Client: The target is L-2-amino-thiazoline-4-carboxylic acid hydrolase from a Planctomycetota bacterium: MSPLKHLERLIATKLPWLAAHGLCLKKHGDLIETLIAGTSEMLKRLQARFGDEVYRITERANFELGQALGERMKREYGLGGTVKDGLTLIQMEIIPFGIQMRVLLETDDEVTFEKTHCPMFDAFRRQGVDYCDLICMSAARGALATLSPSLRLDLTRRPGEGHYCQKRLHRVLSA

The starting minibinder is: MEELSEEDEEMMEEILKNPNSIFGISQLIKVFLELVDNGEMSEEEVFKFLKIFFYLFFGHKDFKESDYEFLKKLIRRALRR

The predicted pose of the binder on its target:
């Protein structure tokens, strides 16, 4: 039994609620990967025909979607404007997409985290594109903006061969 | 004829029954790309579709009646071919 299967078995026996979400997320991840591959092919073809305005519209649409999701999560979970609240929002937002992450560093003012499994990027890579900025970062930034204008999300390592993205969530001083 | 056949009306209804389902999203991509490939979409319509598509794809609850009517217009256009 692989180490991952052993861990899944342990989670299933020790943390039933988390195990159920993990199994759901894996199935949703496979499904999301399929839909994102189709979406990526559509965006490639549209950009080739109509130019980079396709990408600007996509980025804006995902930012607005992120705002709507963030407003809902803010109300439902009572999130404030701290870095910890922003991390909570991100952790909740990625569950439906089957994305897994781990925290690398956390302080009161910043958190660095990386994706350990990302069906979004697996689909992007299969289609020969990197839409992490247009879709993933834009949606996350839209959601974080609902918590505080001072929260910033940086893509500190792009996903690539053998690894997924790394991000930094932090507060900035107001201008 | 401007009217859709009974078969085509059923297909449109099935697509729009759950437009954010895998079937619905897949059919909307198919409809949209067919129209684009045949030059039957203006640039403004393409951009409007993209905005609606991401809201549908991610299950956004602010799907407006005007968005639904726009999707029906596109589906009818594709089915009349």
């Amino acid at each position: 039994m692989s180490p991952l299967k052993h861990l899944e078995r342990l989670i299933a026996t020790k943390l039933p609620w988390l195990a159920a979400h993990g199994l759901c997320l894996k199935k949703h991840g496979d499904l999301i990967e399929t839909l994102i591959a189709g979406t990526s092919e559509m965006l490639k073809r549209l950009q080739a025909r109509f130019g980079d305005e396709v990408y600007r519209i996509t980025e804006r649409a995902n930012f607005e979607l992120g705002q709507a999701l963030g407003e809902r999560m803010k109300r439902e979970y009572g999130l404030g404007g701290t870095v910890k609240d922003g991390l909570t929002l991100i952790q909740m937002e990625i569950i439906p997409f089957g994305i897994q992450m781990r925290v690398l560093l956390e302080t009161d003012d910043e958190v660095t985290f990386e994706k350990t499994h990302c069906p979004m990027f697996d689909a992007f890579r299969r289609q020969g594109v990197d839409y992490c900025d247009l879709i993933c970062m834009s949606a996350a930034r839209g959601a974080l903006a609902t918590l505080s204008p001072s929260l910033r999300l940086d893509l500190t390592r792009r996903p690539g061969e053998g690894h997924y993205c790394q991000k930094r969530l932090h507060r900035v001083l107001s201008a | 004829m401007e009217e859709l056949s009974e078969e085509d009306e059923e297909m449109m209804e099935e697509i729009l029954k759950n437009p954010n389902s895998i079937f619905g999203i897949s059919q909307l991509i198919k409809v949209f790309l067919e129209l684009v490939d045949n030059g039957e979409m203006s640039e403004e319509e393409v951009f409007k579709f993209l905005k609606i598509f991401f809201y549908l794809f991610f299950g956004h609850k602010d799907f407006k009646e005007s968005d639904y009517e726009f999707l029906k217009k596109l589906i009818r256009r594709a089915l009349r071919r």

Consultant: All structures and outcomes here are computed rather than measured, so real binding may differ.

Client: What do Phe53Ile and Phe58Asp in the binder do to affinity?

Consultant: They sharply reduce predicted affinity, leaving no reliable pose. Phe53 rests against the target's Thr39 and Met42, and Phe58 against its Leu65 and Phe97. Removing both rings probably costs hydrophobic contact, but either substitution could be responsible. The starting design remains the parent.

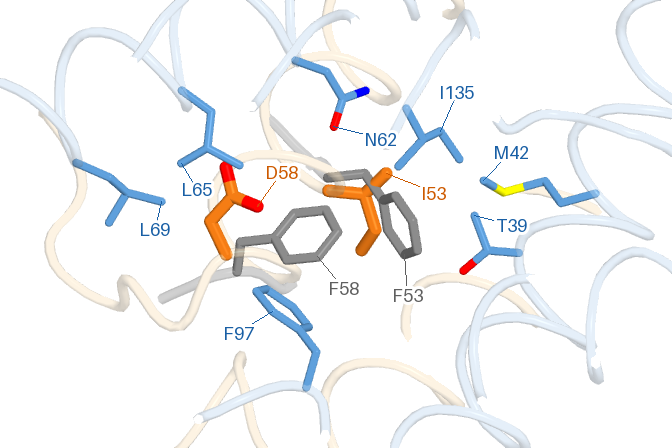
Phe58Asp and Phe53Ile are overlaid on the parent's pose near target Met42 and Leu65, with old side chains gray, new ones orange and target residues blue. These views use one predicted model apiece and draw its polar contacts as dashes; some don't hold up in repeat predictions, and the text doesn't count them.

Client: Does the candidate with Ile22Ala, Phe53Gln and Phe58Tyr enhance binding?

Consultant: No, predicted binding falls steeply, and the complex cannot be placed with confidence. Alanine offers less surface than Ile22 to the target's Leu31 and Leu35, while glutamine and tyrosine add polar groups at largely hydrophobic contacts. Their effects cannot be separated.

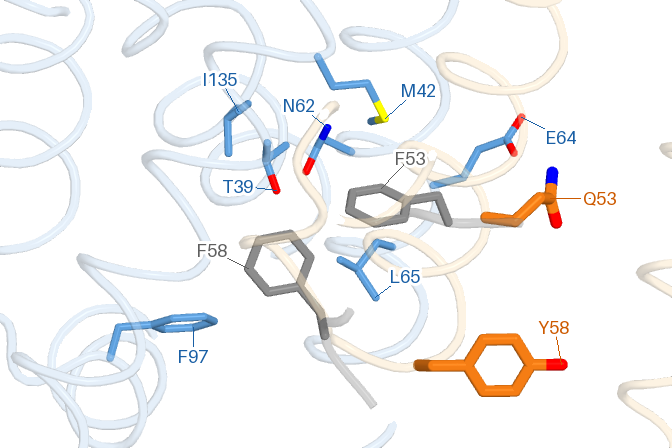
Phe58Tyr and Phe53Gln are overlaid on the parent's pose near target Thr39, Met42, Leu65 and Phe97.

Client: Give me a call on Met12Ile, Ile22Val and Tyr55Pro: keep, cut, or indifferent?

Consultant: Cut; modelled binding worsens greatly, with no dependable pose. Met12 has no consistent target contact, but valine shortens the side chain facing the target's Leu31 and Leu35. Proline removes the ring lying on target Leu65 and may disrupt the binder's third helix.

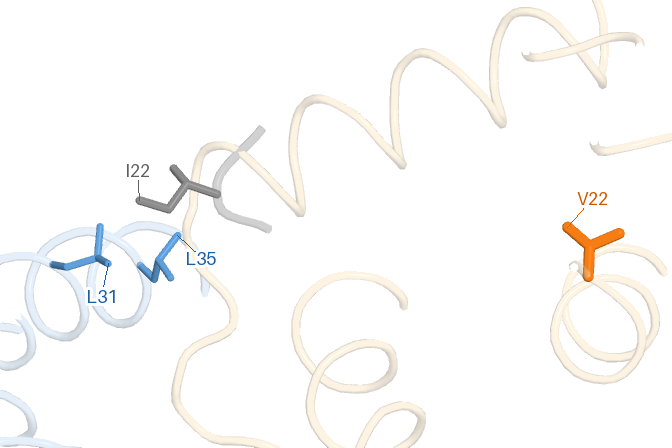
Ile22Val is overlaid on the parent's pose beside target Leu31 and Leu35.

Client: Tell me if Glu43Lys with Phe58Asp compromises binding.

Consultant: It doesn't; predicted binding is much stronger, and this becomes the parent. Glu43 only grazes the target's Phe50, whereas lysine packs against it and forms a salt bridge with target Glu53. In the binder's loop, Asp58 gives up target Phe97, keeps Leu65 and pairs with Arg72. Complementary charges plausibly explain the gain, and Phe53Ile now looks the likelier culprit in the first candidate.

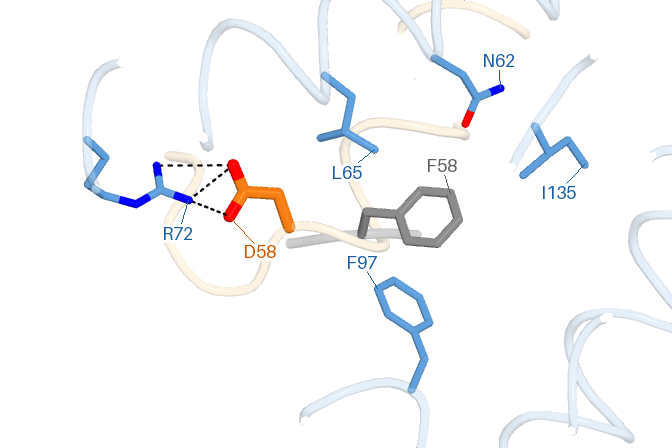
Phe58Asp is shown with target Leu65, Arg72 and Phe97.

Client: What happens to affinity with Val36Tyr, Phe53Val and Phe54Gln?

Consultant: It drops heavily in the prediction, and no credible pose emerges. Phe54 spans the target's Thr39, Leu43, Thr58, Ala61 and Asn62, a surface glutamine probably fills poorly. Phe53 loses its ring too, and tyrosine may crowd the spot where Val36 meets target Leu46.

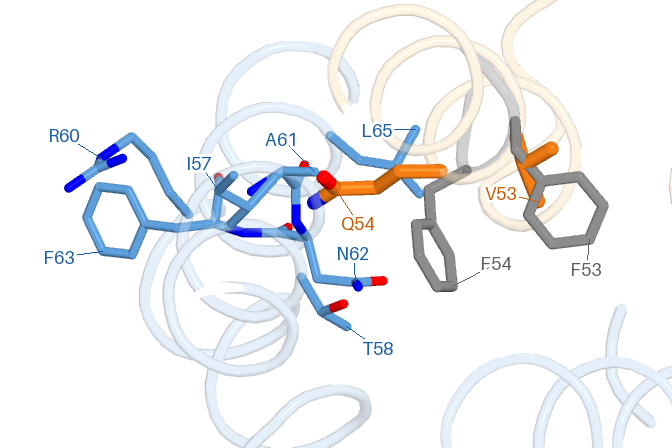
Phe54Gln and Phe53Val are overlaid on the parent's pose near target Thr58, Ala61 and Asn62.

Client: Do Ser26Leu and Ala78Gln enhance binding?

Consultant: No, predicted binding is essentially unaltered, so the parent stays. Leu26 settles against the target's Thr34 and Leu35, where serine only brushes Leu35, and neither residue at 78 makes steady contact. The gain may be offset as Lys43 loses its salt bridge and Phe54 loses target Leu43 and Ala61.

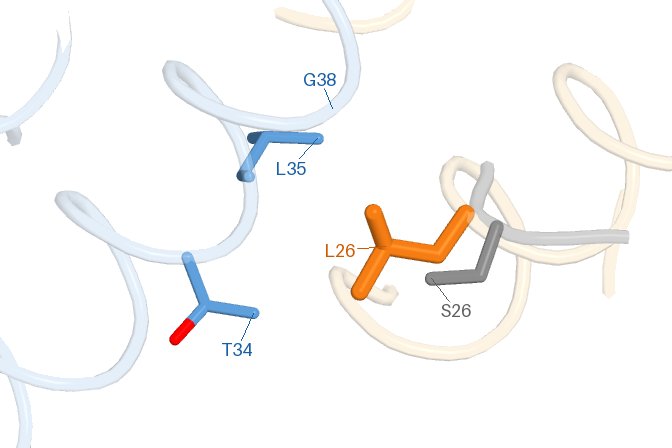
Ser26Leu is shown with target Thr34, Leu35 and Gly38.

Client: Keep, cut, or indifferent on Met11Val, Ile25Lys and Tyr55Leu?

Consultant: Keep; modelled binding improves, giving a new parent. Val11 reaches the target's Leu10, where methionine has no steady partner. Lys25 retains target Leu35, presumably through its hydrocarbon stem. Leu55 keeps target Leu65 but gives up tyrosine's packing and backbone hydrogen bond with Glu64. The binder shifts, bringing Ile22, Ile29 and Phe57 onto target Ile32, Thr39 and Leu65 respectively, so the benefit may lie in the overall fit.

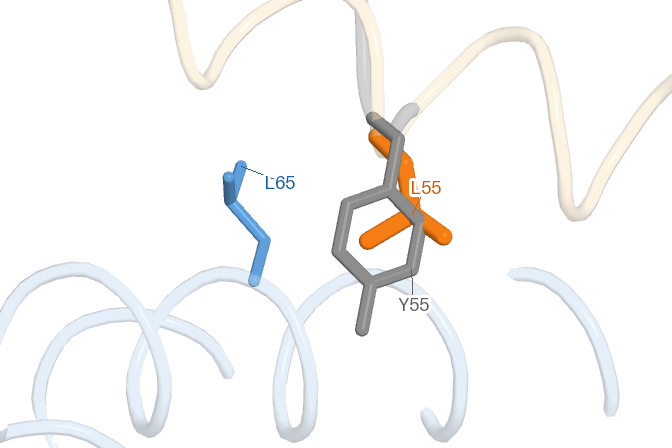
Tyr55Leu is shown beside target Leu65, with the old binder overlaid on the new pose.

Client: Tell me if Glu7Ala and Phe53Asp compromise binding.

Consultant: Yes, predicted binding is badly compromised. Ala7 loses glutamate's contact with the target's Leu10. Asp53 leaves target Thr39 and hardly reaches Met42, and the binder moves, pulling Phe54 off target Ala61 and Phe57 off Leu65. A short, charged side chain seems ill suited to this hydrophobic site.

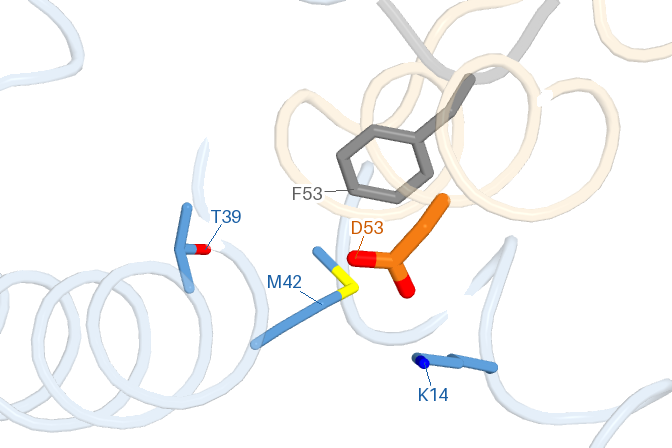
Phe53Asp is shown with target Lys14, Thr39 and Met42.

Client: What do Ile22Thr, Ile29Val and Gly39Trp do to affinity?

Consultant: They reduce it in the prediction. Thr22 keeps the target's Leu31 and Leu35 but loses Ile32, and Val29 trades target Thr39 and Met42 for Gly38. Trp39 gains packing on target Arg49, which apparently cannot make up for thinner hydrophobic contact along the binder's second helix.

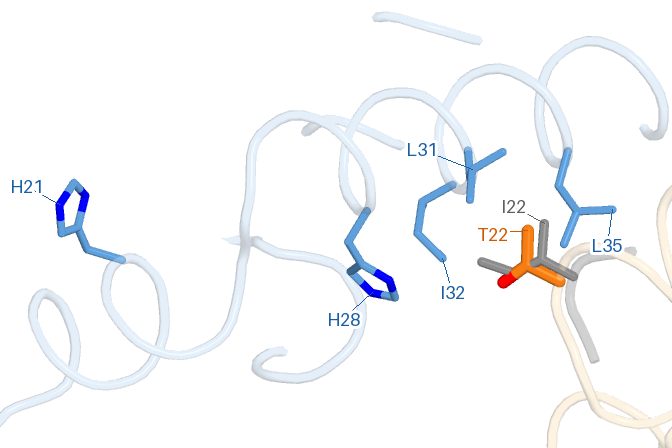
Ile22Thr is shown with target Leu31, Ile32 and Leu35.

Client: Does combining Phe23Tyr, Asp37Ile and Val46Ile enhance binding?

Consultant: No, expected binding is far weaker. Tyr23 loses the target's Leu18, and Ile37 cannot form aspartate's salt bridge with target Arg45. Ile46 keeps valine's partners, target Leu46 and Phe50, but the pose shifts and Ile29 slips off target Met42. The lost charge pair is one plausible cause.

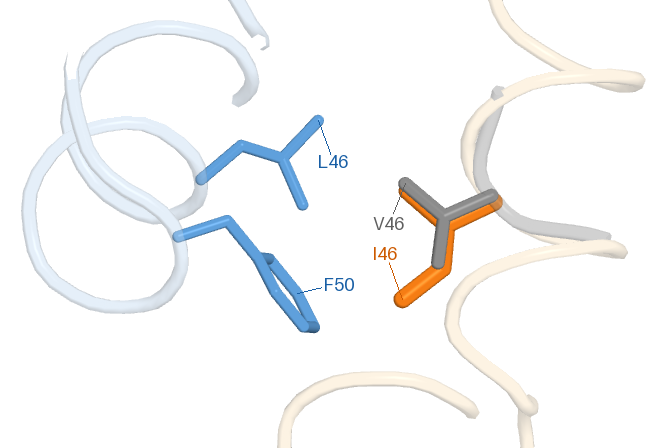
Val46Ile is shown with target Leu46 and Phe50.

Client: Give me a call on Leu33Tyr with Phe53Tyr.

Consultant: Cut; predicted binding worsens greatly. Tyr33 loses packing on the target's Arg45 but hydrogen bonds to the backbone of its Gly38 and Met42. Tyr53 keeps phenylalanine's contacts and adds a hydrogen bond to target Thr39. Ile29, however, loses target Thr39 and Met42, suggesting that the new hydroxyls come at the expense of close hydrophobic packing.

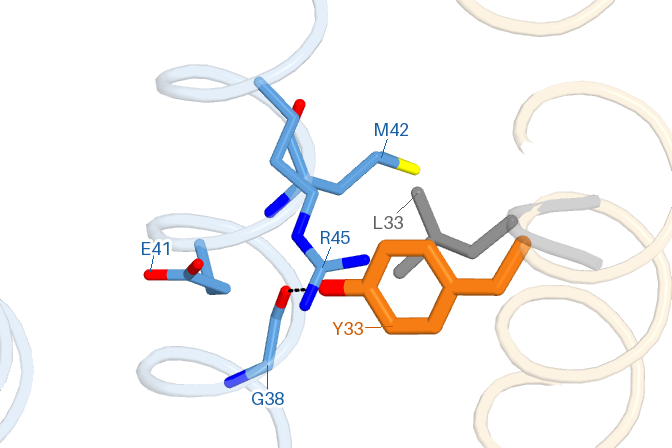
Leu33Tyr is shown with target Gly38, Glu41, Met42 and Arg45.

Client: Tell me if Asp8Glu, Lys30Val and Val36Asp compromise binding.

Consultant: Yes, severely, according to the prediction. Glu8 loses a faint contact with the target's Lys14, while Val30 gains target Ile11 and Leu15. Asp36 pairs with target Arg45 and Arg49 but surrenders valine's packing on Leu46 and backbone hydrogen bond to Arg49. The binder shifts, and Ile29 and Leu33 both leave target Met42. Salt bridges here seem a poor exchange for packing.

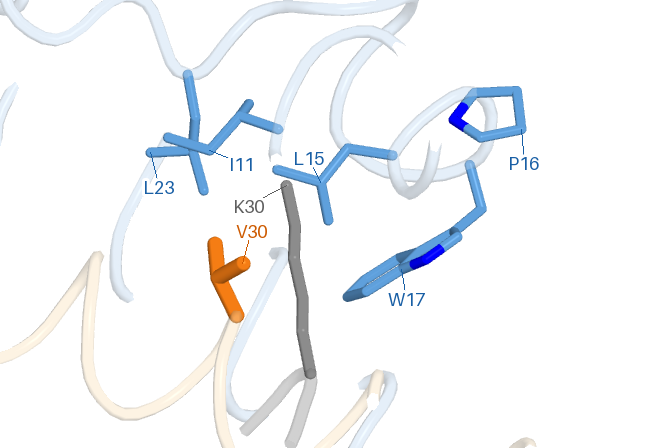
Lys30Val is shown with target Ile11, Leu15 and Trp17.

Client: What is the effect of Glu10Gln, Lys43Arg and Val46Asn on affinity?

Consultant: Predicted affinity falls. Gln10 loses a marginal contact with the target's Leu10, while Arg43 keeps target Phe50 and restores the bridge to Glu53, absent in this parent. Asn46 still touches target Leu46 and Phe50, but its polar amide probably suits them less than valine does. Val36 also loses target Leu46 and its hydrogen bond to Arg49.

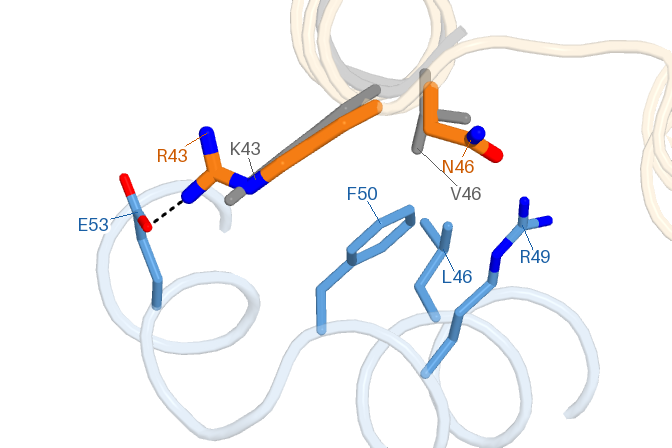
Val46Asn and Lys43Arg are shown with target Leu46, Arg49, Phe50 and Glu53.

Client: Do Ser26Leu, Lys30Ala and Ala78Gln together enhance binding?

Consultant: Yes, predicted binding improves, and this becomes the parent. Leu26 packs against the target's Leu18 and Leu35. Lys30 only skims target Trp17, whereas alanine nestles against Leu10 and Ile11, and Gln78 just reaches target His6 and Leu10. The binder shifts, placing Val11 on target Pro3, His6 and Leu7. A small side chain at 30 may allow this closer approach. The other two substitutions make little difference on an earlier parent, though they could contribute here.

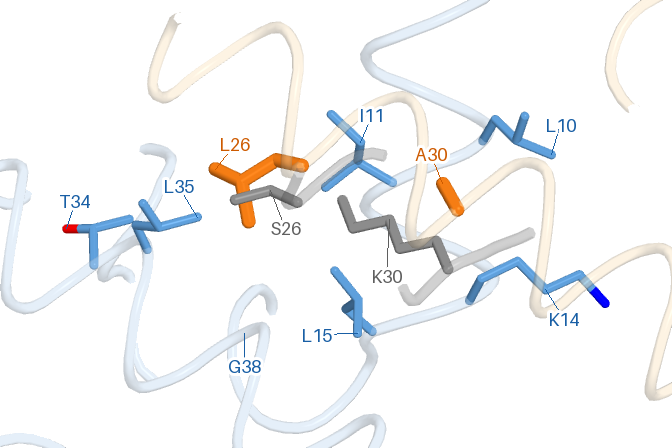
Ser26Leu and Lys30Ala are shown with target Leu10, Ile11, Thr34 and Leu35.

Client: Keep, cut, or indifferent on Gln27Ile and Glu34Asp?

Consultant: Cut; computed binding worsens. Ile27 keeps the target's Leu7 and adds Ile11, while Asp34 preserves the salt bridge to target Lys14 and adds Leu10. These local contacts don't explain the decline, but Val11 loses target Pro3, His6 and Leu7, which may matter more.

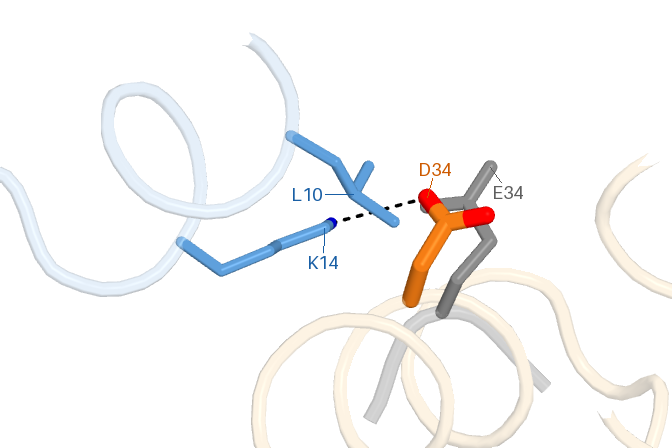
Glu34Asp is shown with target Leu10 and Lys14.

Client: Tell me if Ile22Pro, Phe23Arg and Asp37Glu compromise binding.

Consultant: Yes, predicted binding deteriorates sharply, with no trustworthy pose. Proline replaces the isoleucine lying on the target's Leu31, Ile32 and Leu35 and may distort the helix. Phe23 has no steady contact in this parent. Glutamate keeps Asp37's charge, but its extra length could upset the salt bridges to target Lys14, Arg45 and Arg49.

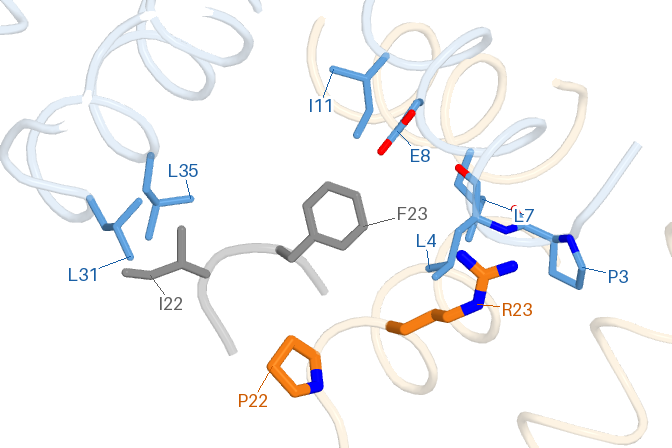
Ile22Pro and Phe23Arg are overlaid on the parent's pose near target Leu7, Ile11, Leu31 and Leu35.

Client: Which design comes out best?

Consultant: The last parent, carrying Met11Val, Ile25Lys, Ser26Leu, Lys30Ala, Glu43Lys, Tyr55Leu, Phe58Asp and Ala78Gln. It has a confidently modelled interface and is predicted to bind far better than the starting design.

Its sequence is: MEELSEEDEEVMEEILKNPNSIFGKLQLIAVFLELVDNGEMSKEEVFKFLKIFFLLFDGHKDFKESDYEFLKKLIRRQLRR

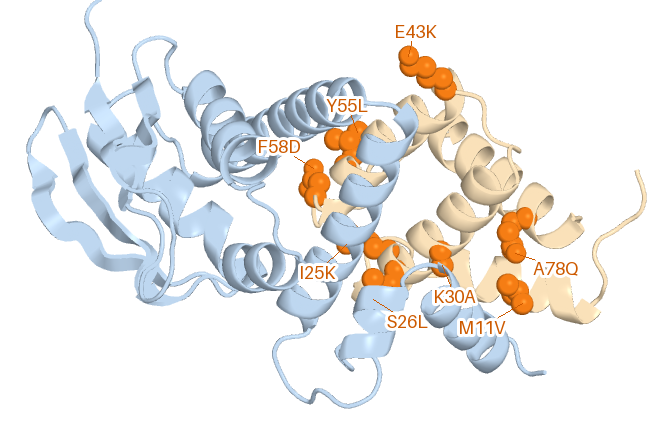
The final complex is shown with the target pale blue, the binder pale orange and side chains that differ from the start as orange spheres.

Client: What does this target want from a binder?

Consultant: The predictions favor a hydrophobic core with matched charges around it. Binder Ile22, Leu26 and Phe57 cover the target's Leu35; Ile29, Phe32, Leu33 and Phe53 surround its Met42; Val36 and Val46 meet its Leu46 and Phe50; and Phe54 lies between its Thr39 and Asn62. Compact Val11 and Ala30 suit the target's N-terminal helix. At the edges, the favored charges are acidic at 34 and 37 for target Lys14, Arg45 and Arg49, basic at 43 for target Glu53, and acidic at 58 for target Arg72.

The predictions discourage replacing Phe53 or Ile22, putting polar side chains in the core, and introducing proline into the contacting helices. Because substitutions come in groups, these remain inferences, but new hydrogen bonds and salt bridges repeatedly fail to compensate when packing on target Met42 is lost.